Student: A lone tyrosine sits among the arginines and lysines of this site on CymR, an HTH-type transcriptional regulator from Bacillota. How does a nanobody approach it? Here are the sequences.

Target: MRITQETDYAFRIVSYLAKNEGKVVGASQIAENEGVTKRFTLRILRKLNLAGITDAKRGSKGGYYLKKPKEDITLYDVIVAVDGPIVINRCLQGDDFCTKNKVSEVKNCKFHITLATVQSNIIKMFKNQTIDNFI

Starting nanobody: QVQLQESGGGLVQPGGSLRLSCAASGSISDILLVGWYRQTPGNQRELVATIDIDDKINYADSLKGRFTISRENAENTVYLQMNSLKPEDTAIYYCKYEIHSDSDRLYDYWGQGTQVTVSS

The predicted pose of the binder on its target:
């Protein structure tokens, strides 16, 4: 599993807004400074808005801003907003995704247990990193 | 500036169908969200359906399956197909556009409202 281009750009957008915390920023300004097209920036801002990370102010003095303090936004929050929850293997999507084991037997599969632990640690590592550490 | 032209409302019998349309014209750089809301007397406007910049559609839970939102990008027109209409669907229906103007500012525009009446 690798971070998508969209998630990479989302990290840039959120970091830029964090550098400008307390101000509203236009979509064209974000796009120019972060090397992302305006349309792609608007699409990412929409996903961030739905996740409660960003918001927008209307009107001639309007723009985009962080809805949460930069100290409260984790890298995992951004990943989930853009790409959804991290899942490193199909058997971790639900008990019925294993092609070998019945649902009641998945909890005893050593590969399943190990992969669940690895996934949990990856998620924890991203949850431990907040946006304010990257500005 | 942006102007909205709504049409398609009117009186219909229970179980009938109506199709609302709303065309946007003027200085539009990007459409972020477009949709329909409705309002009954004494109540706030409530969501009916929206389409966002990713073409993701959202419906009010109570209306799912009976109403279909669509749009025609070439004409900046949004439609609401309303089927199996009930007397409780009687309301003023408003289209809404959230847009970036040519000056890169975000604005909301509302239509004038279109009456839909479902006779009991």
């Amino acid at each position: 599993m690798r971070i998508t281009q969209e998630t990479d750009y989302a990290f840039r957008i959120v970091s830029y807004l964090a550098k400008n915390e307390g101000k509203v920023v236009g979509a064209s300004q974000i796009a120019e400074n972060e090397g992302v097209t305006k349309r792609f920036t608007l699409r990412i801002l929409r996903k961030l808005n739905l996740a409660g990370i960003t918001d927008a102010k209307r009107g001639s003095k309007g723009g985009y801003y962080l809805k949460k303090p930069k100290e409260d936004i984790t890298l995992y929050d951004v990943i989930v907003a853009v790409d959804g929850p991290i899942v490193i293997n199909r058997c971790l999507q639900g008990d019925d995704f294993c092609t070998k084991n019945k649902v009641s037997e998945v909890k005893n599969c050593k590969f399943h247990i190990t992969l669940a632990t690895v996934q949990s640690n990856i998620i924890k590592m991203f949850k431990n990193q907040t946006i304010d550490n990257f500005i | 500036q942006v102007q909205l032209q709504e049409s398609g409302g009117g009186l219909v019998q229970p179980g009938g169908s109506l199709r609302l349309s709303c065309a946007a014209s003027g200085s539009i750089s990007d459409i972020l969200l477009v949709g329909w809301y409705r309002q009954t007397p004494g109540n706030q406007r409530e969501l009916v359906a929206t389409i966002d910049i990713d073409d993701k559609i959202n419906y009010a839970d109570s209306l799912k399956g009976r109403f279909t939102i669509s749009r025609e990008n070439a004409e900046n027109t949004v439609y609401l197909q309303m089927n199996s209409l009930k007397p409780e669907d009687t309301a003023i229906y408003y289209c809404k556009y959230e847009i970036h103007s040519d000056s890169d500012r975000l604005y909301d525009y509302w239509g004038q409202g279109t009456q839909v009446t479902v006779s009991s």

Tutor: Its CDR3 meets that tyrosine, the target's Tyr64, and a nearby loop, while CDR1 and CDR2 face a basic helix. Numbering is sequential along each chain, not by antibody convention. All structures and outcomes here are computed, not measured. Each trial is compared with the reference, the best design so far.

Student: After the Asp54Leu mutation in CDR2, does predicted binding go down?

Tutor: No, it goes up, and this becomes the reference. Aspartate forms a salt bridge with the target's Arg43. Leucine instead lies against Arg43, Arg46 and Lys47, probably exploiting the greasy stems of their side chains. The binder's Ile53 also gains a backbone hydrogen bond with Arg43.

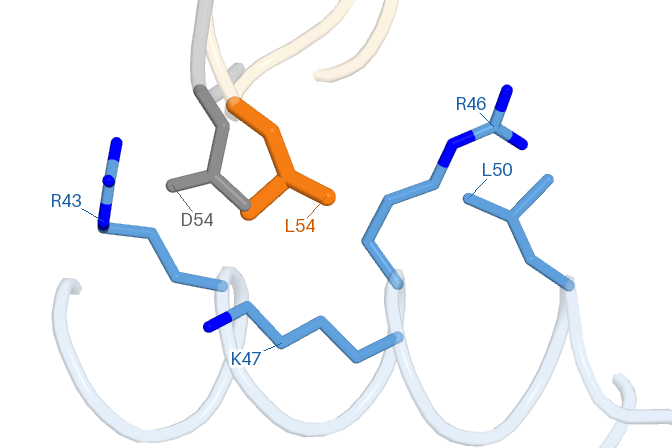
Asp54Leu beside Arg43, Arg46 and Lys47, with the old side chain gray, the new one orange and target residues blue. Each close-up shows one of several predicted models, with close polar atoms joined by dashes; the discussion ignores those that don't recur across predictions.

Student: What does Glu98Arg in CDR3 do to predicted affinity?

Tutor: Reduces it sharply, so the reference stays. Glutamate pairs with the target's Arg58, whereas arginine brings a like charge close and probably repels it. The pose shifts, and the binder's His100 loses contact with the target's Tyr64.

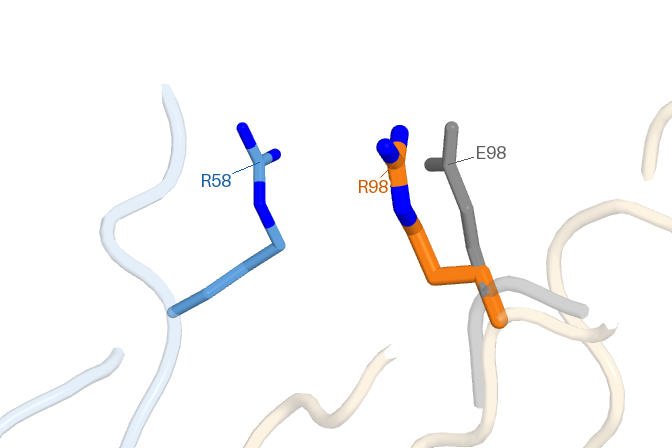
Glu98Arg beside the target's Arg58.

Student: Hypothetically, would Leu54Asp/Arg105Gly make the modelled binding worse or better?

Tutor: Neither, really, and the reference stands. Asp54 trades leucine's packing for salt bridges with the target's Arg43 and Lys47, but nears its acidic Glu6. In CDR3, Gly105 gives up arginine's hydrogen bond to the backbone of the target's Ser60. Since leucine beats aspartate alone, glycine may be offsetting a loss.

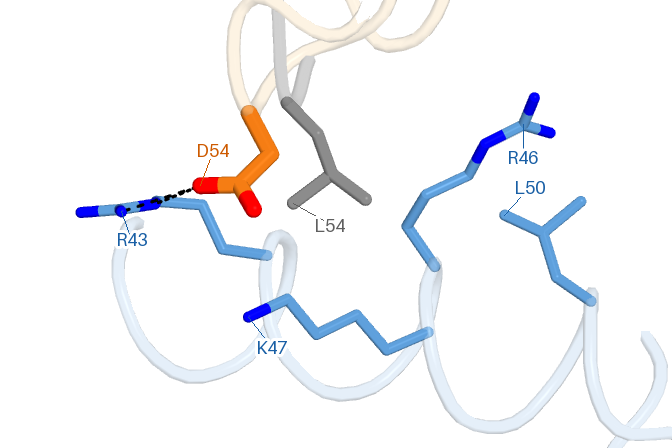
Leu54Asp near the target's Arg43, Arg46 and Lys47.

Student: After Asp52Ser in CDR2, does predicted binding fall?

Tutor: Yes, steeply, and the mutation is dropped. Aspartate rests against the target's Arg46 and forms a salt bridge that neutral serine cannot. No reliable pose emerges, which suggests that this pair anchors the loop.

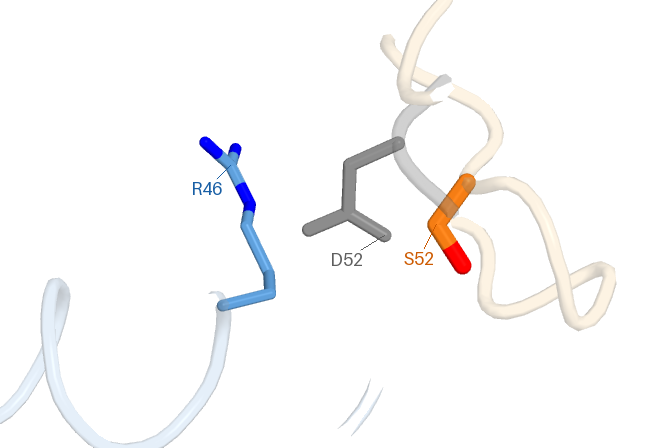
Asp52Ser beside the target's Arg46.

Student: What does Ile53Phe/Tyr107Thr do to expected affinity?

Tutor: Reduces it greatly, so we keep the reference. Ile53 nestles among the target's Arg39, Leu42, Arg43 and Arg46, while Tyr107 in CDR3 covers its Gly59. The variant has no dependable pose, and this trial cannot divide the blame.

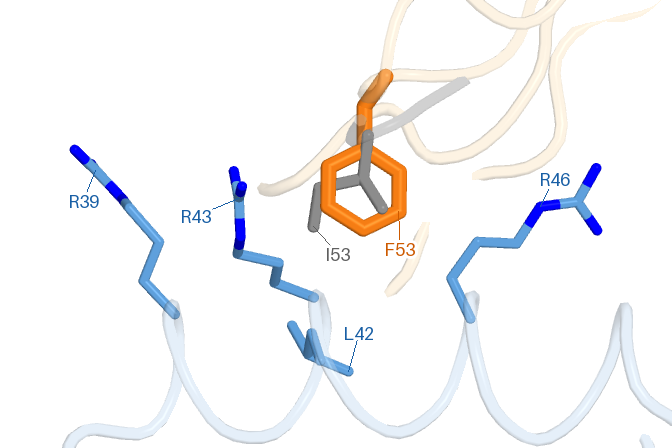
Ile53Phe among the target's Arg39, Leu42, Arg43 and Arg46.

Student: Would Leu54Gly/Tyr107Lys be predicted to bind worse or better?

Tutor: Worse, and neither is kept. Glycine only grazes the target's Arg43, and lysine finds no lasting partner where tyrosine lay on its Gly59. Both remove packing, so either could be responsible.

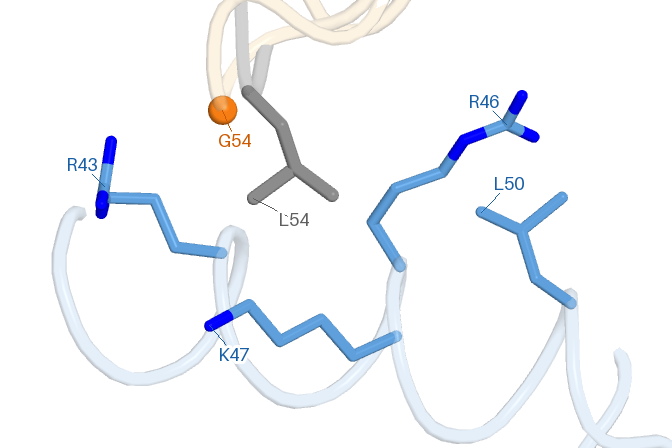
Leu54Gly near the target's Arg43, Arg46 and Lys47.

Student: With Asp30Leu in CDR1, does computed binding go down?

Tutor: Yes, so aspartate stays. Leucine touches the target's Lys38, Arg39 and Leu42, but the salt bridge to Lys38 disappears, as does a hydrogen bond from the binder's Ser29 to that lysine. Charge seems more valuable than extra packing here.

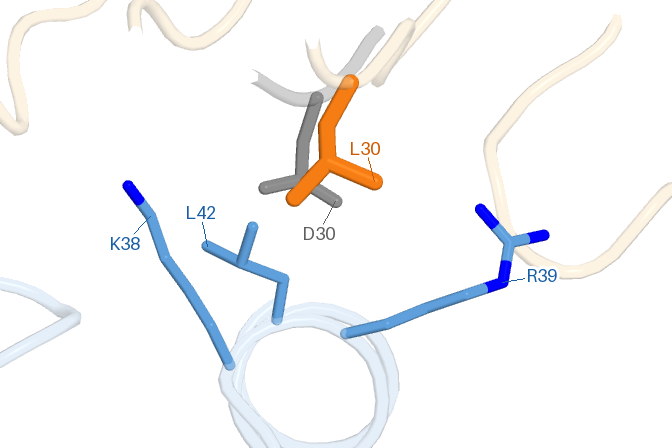
Asp30Leu beside the target's Lys38, Arg39 and Leu42.

Student: How does Leu54Arg/Tyr107Gln affect predicted affinity?

Tutor: It reduces it heavily, leaving the reference in place. No trustworthy pose appears. Arginine would put positive charge where leucine meets the target's Arg43, Arg46 and Lys47, and glutamine removes the ring over its Gly59. Either might contribute.

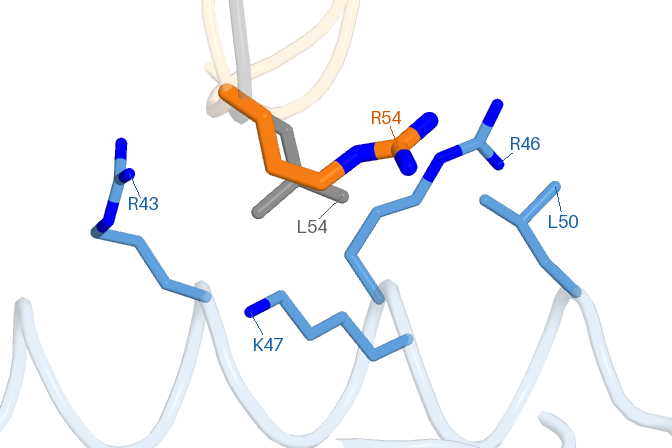
Leu54Arg, laid onto the reference pose, near the target's Arg43, Arg46 and Lys47.

Student: Would Arg105Glu make the modelled binding worse or better?

Tutor: Neither, so it is not adopted. Glutamate still touches the target's Ser60 but loses the hydrogen bond to its backbone. Reversing the charge matters little, suggesting that neither that bond nor the positive charge is essential.

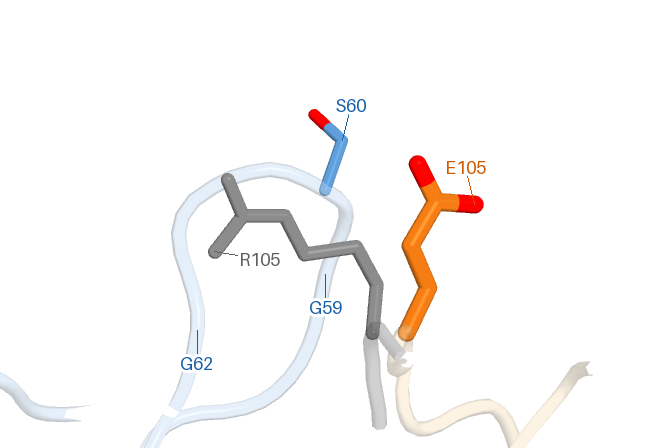
Arg105Glu near the target's Gly59, Ser60 and Gly62.

Student: After Asp30Lys/Ile53Val, does predicted binding decline?

Tutor: Yes, by a lot, and both are discarded. Lys30 forfeits the salt bridge to the target's Lys38 and sits near its like-charged Arg39. The shorter Val53 keeps the target's Arg43 and Arg46 but no longer reaches Arg39 or Leu42. Repulsion and lost packing are both plausible causes.

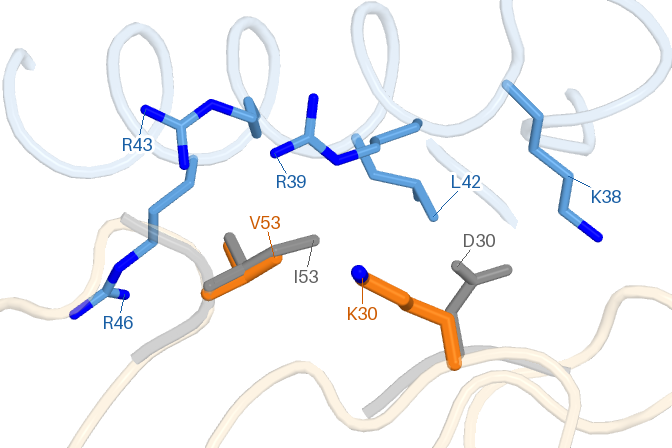
Asp30Lys/Ile53Val along the target's Lys38, Arg39, Leu42, Arg43 and Arg46.

Student: What does Leu33Asn/Ile99Tyr do to computed affinity?

Tutor: Raises it, and the pair joins Leu54 in the new reference. Position 33 in CDR1 only brushes the target's Arg46 before and after, and position 99 in CDR3 has no consistent contact either way. The contacts don't explain the gain, and neither mutation can be credited alone.

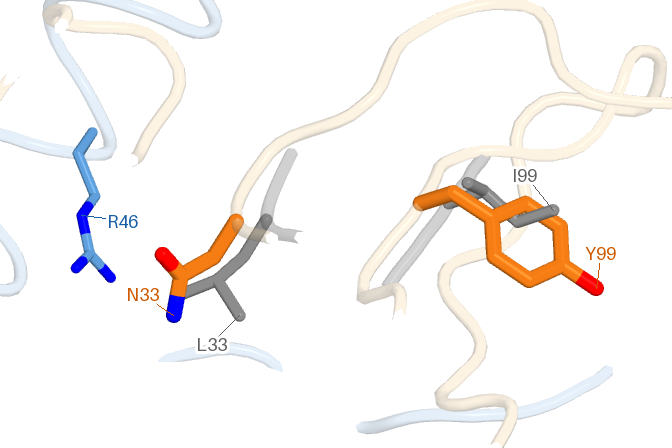
Leu33Asn/Ile99Tyr, with the target's Arg46.

Student: Hypothetically, would Ile53Asp be worse or better for predicted binding?

Tutor: Far worse, so isoleucine stays. An acid might seem suited to the target's Arg39, Arg43 and Arg46, yet no convincing pose results. Isoleucine probably fits against their hydrocarbon stems, where a charged group would be costly to bury.

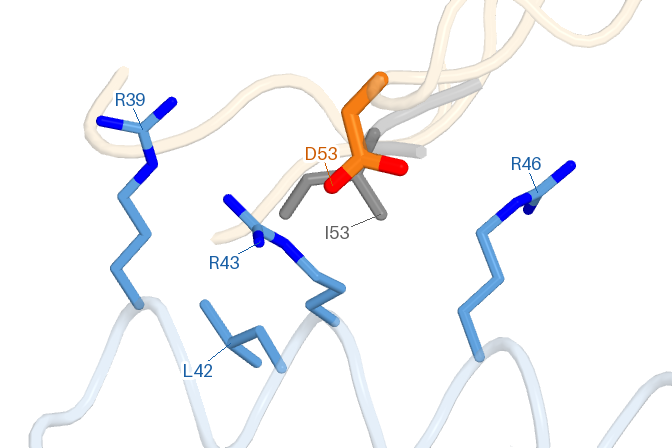
Ile53Asp among the target's Arg39, Leu42, Arg43 and Arg46.

Student: With Ile53Phe alone, does expected binding go down?

Tutor: Yes, and the reference holds. The ring touches the target's Leu42, Arg43 and Arg46, but the Arg39 contact and the backbone hydrogen bond with Arg43 are lost. The binder's Leu54 also leaves the target's Lys47. Shape apparently matters as well as greasiness.

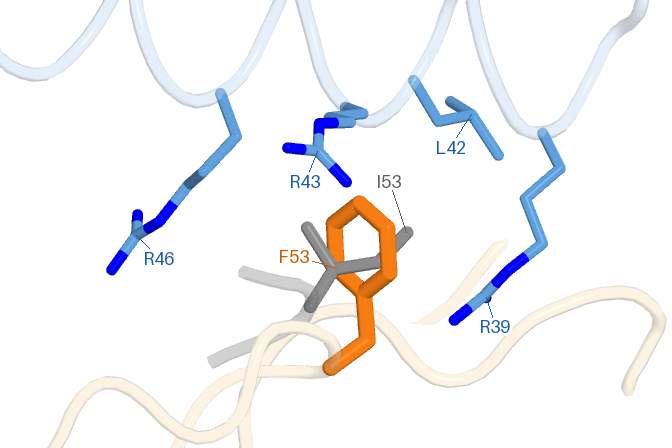
Ile53Phe beside the target's Arg39, Leu42, Arg43 and Arg46.

Student: What does Ile53Val/His100Tyr do to predicted affinity?

Tutor: Reduces it sharply, so neither carries forward. Valine again falls short of the target's Arg39. Tyr100 hydrogen-bonds to the backbone of the target's Ala27, but loses histidine's hydrogen bond to Tyr64 and its contact with Leu42. Valine appears only in pairs, so its share is uncertain.

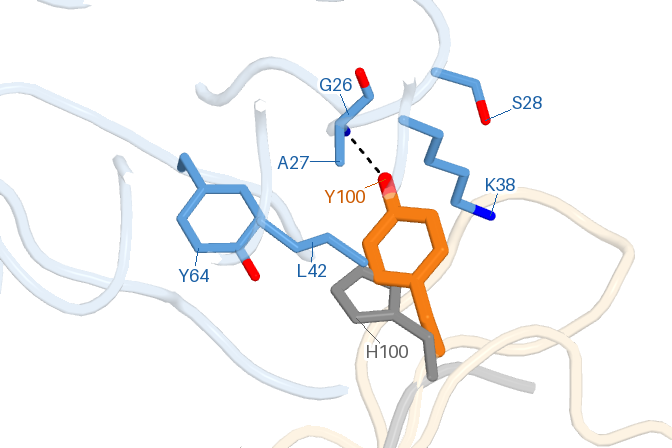
His100Tyr near the target's Ala27, Lys38, Leu42 and Tyr64.

Student: Would Leu54Arg by itself be modelled as worse or better?

Tutor: Much worse, and leucine remains. Even with the binder's Tyr107 intact, there is no credible pose. The likely reason is repulsion from the target's Arg43, Arg46 and Lys47, against which leucine rests comfortably.

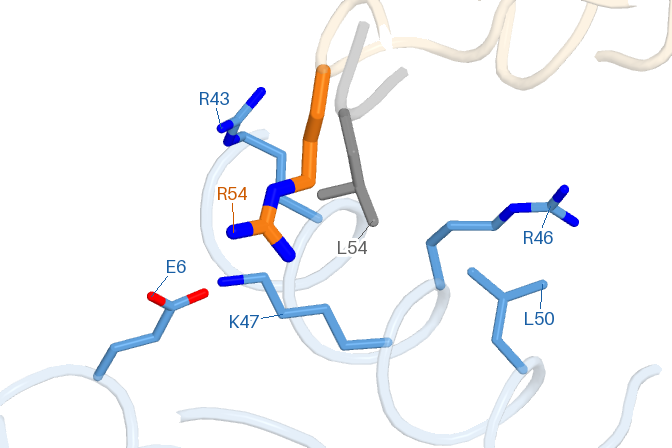
Leu54Arg, laid onto the reference pose, near the target's Arg43, Arg46 and Lys47.

Student: After Arg105Ser, does predicted binding go down?

Tutor: No, it goes up, and this becomes the reference. Serine gives up the hydrogen bond to the backbone of the target's Ser60 and only skims Gly59 and Ser60. No new contact explains the gain. A small side chain may suit this loop, which would also fit glycine's possible compensation earlier.

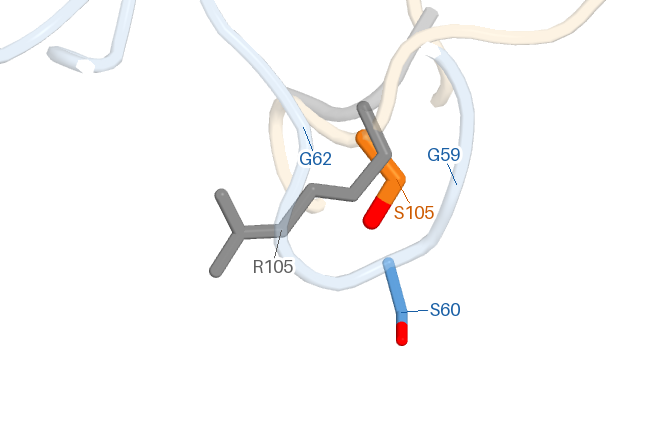
Arg105Ser near the target's Gly59, Ser60 and Gly62.

Student: Which design comes out best overall?

Tutor: That one, carrying Leu33Asn/Asp54Leu/Ile99Tyr/Arg105Ser. It is predicted to bind far better than the start, with a confidently modelled interface.

Final nanobody: QVQLQESGGGLVQPGGSLRLSCAASGSISDILNVGWYRQTPGNQRELVATIDILDKINYADSLKGRFTISRENAENTVYLQMNSLKPEDTAIYYCKYEYHSDSDSLYDYWGQGTQVTVSS

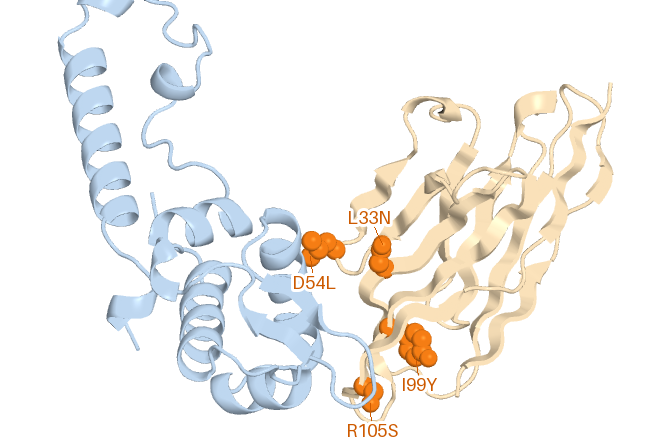
The final complex, with the target pale blue, the binder pale orange and side chains that differ from the start as orange spheres.

Student: So what does this target want from a binder?

Tutor: The predictions favor acids at particular spots: the binder's Asp30 against the target's Lys38, Asp52 against Arg46, and Glu98 against Arg58. The binder's Asp104 and Asp108 also pair with Lys38 and Arg58, though no trial varies them. Along the target's helix, from Arg39 to Lys47, the predictions favor the aliphatic Ile53 and Leu54 over acids.

In CDR3, they favor serine at 105 and support keeping His100 against the target's Tyr64 and Tyr107 over its Gly59, although those two change only alongside other mutations. Asn33 and Tyr99 are favored together, for unclear reasons.

They argue against positive charge at binder positions 54 and 98, and probably 30, against removing the acid at 30 or 52, and against an aromatic ring or an acid at 53.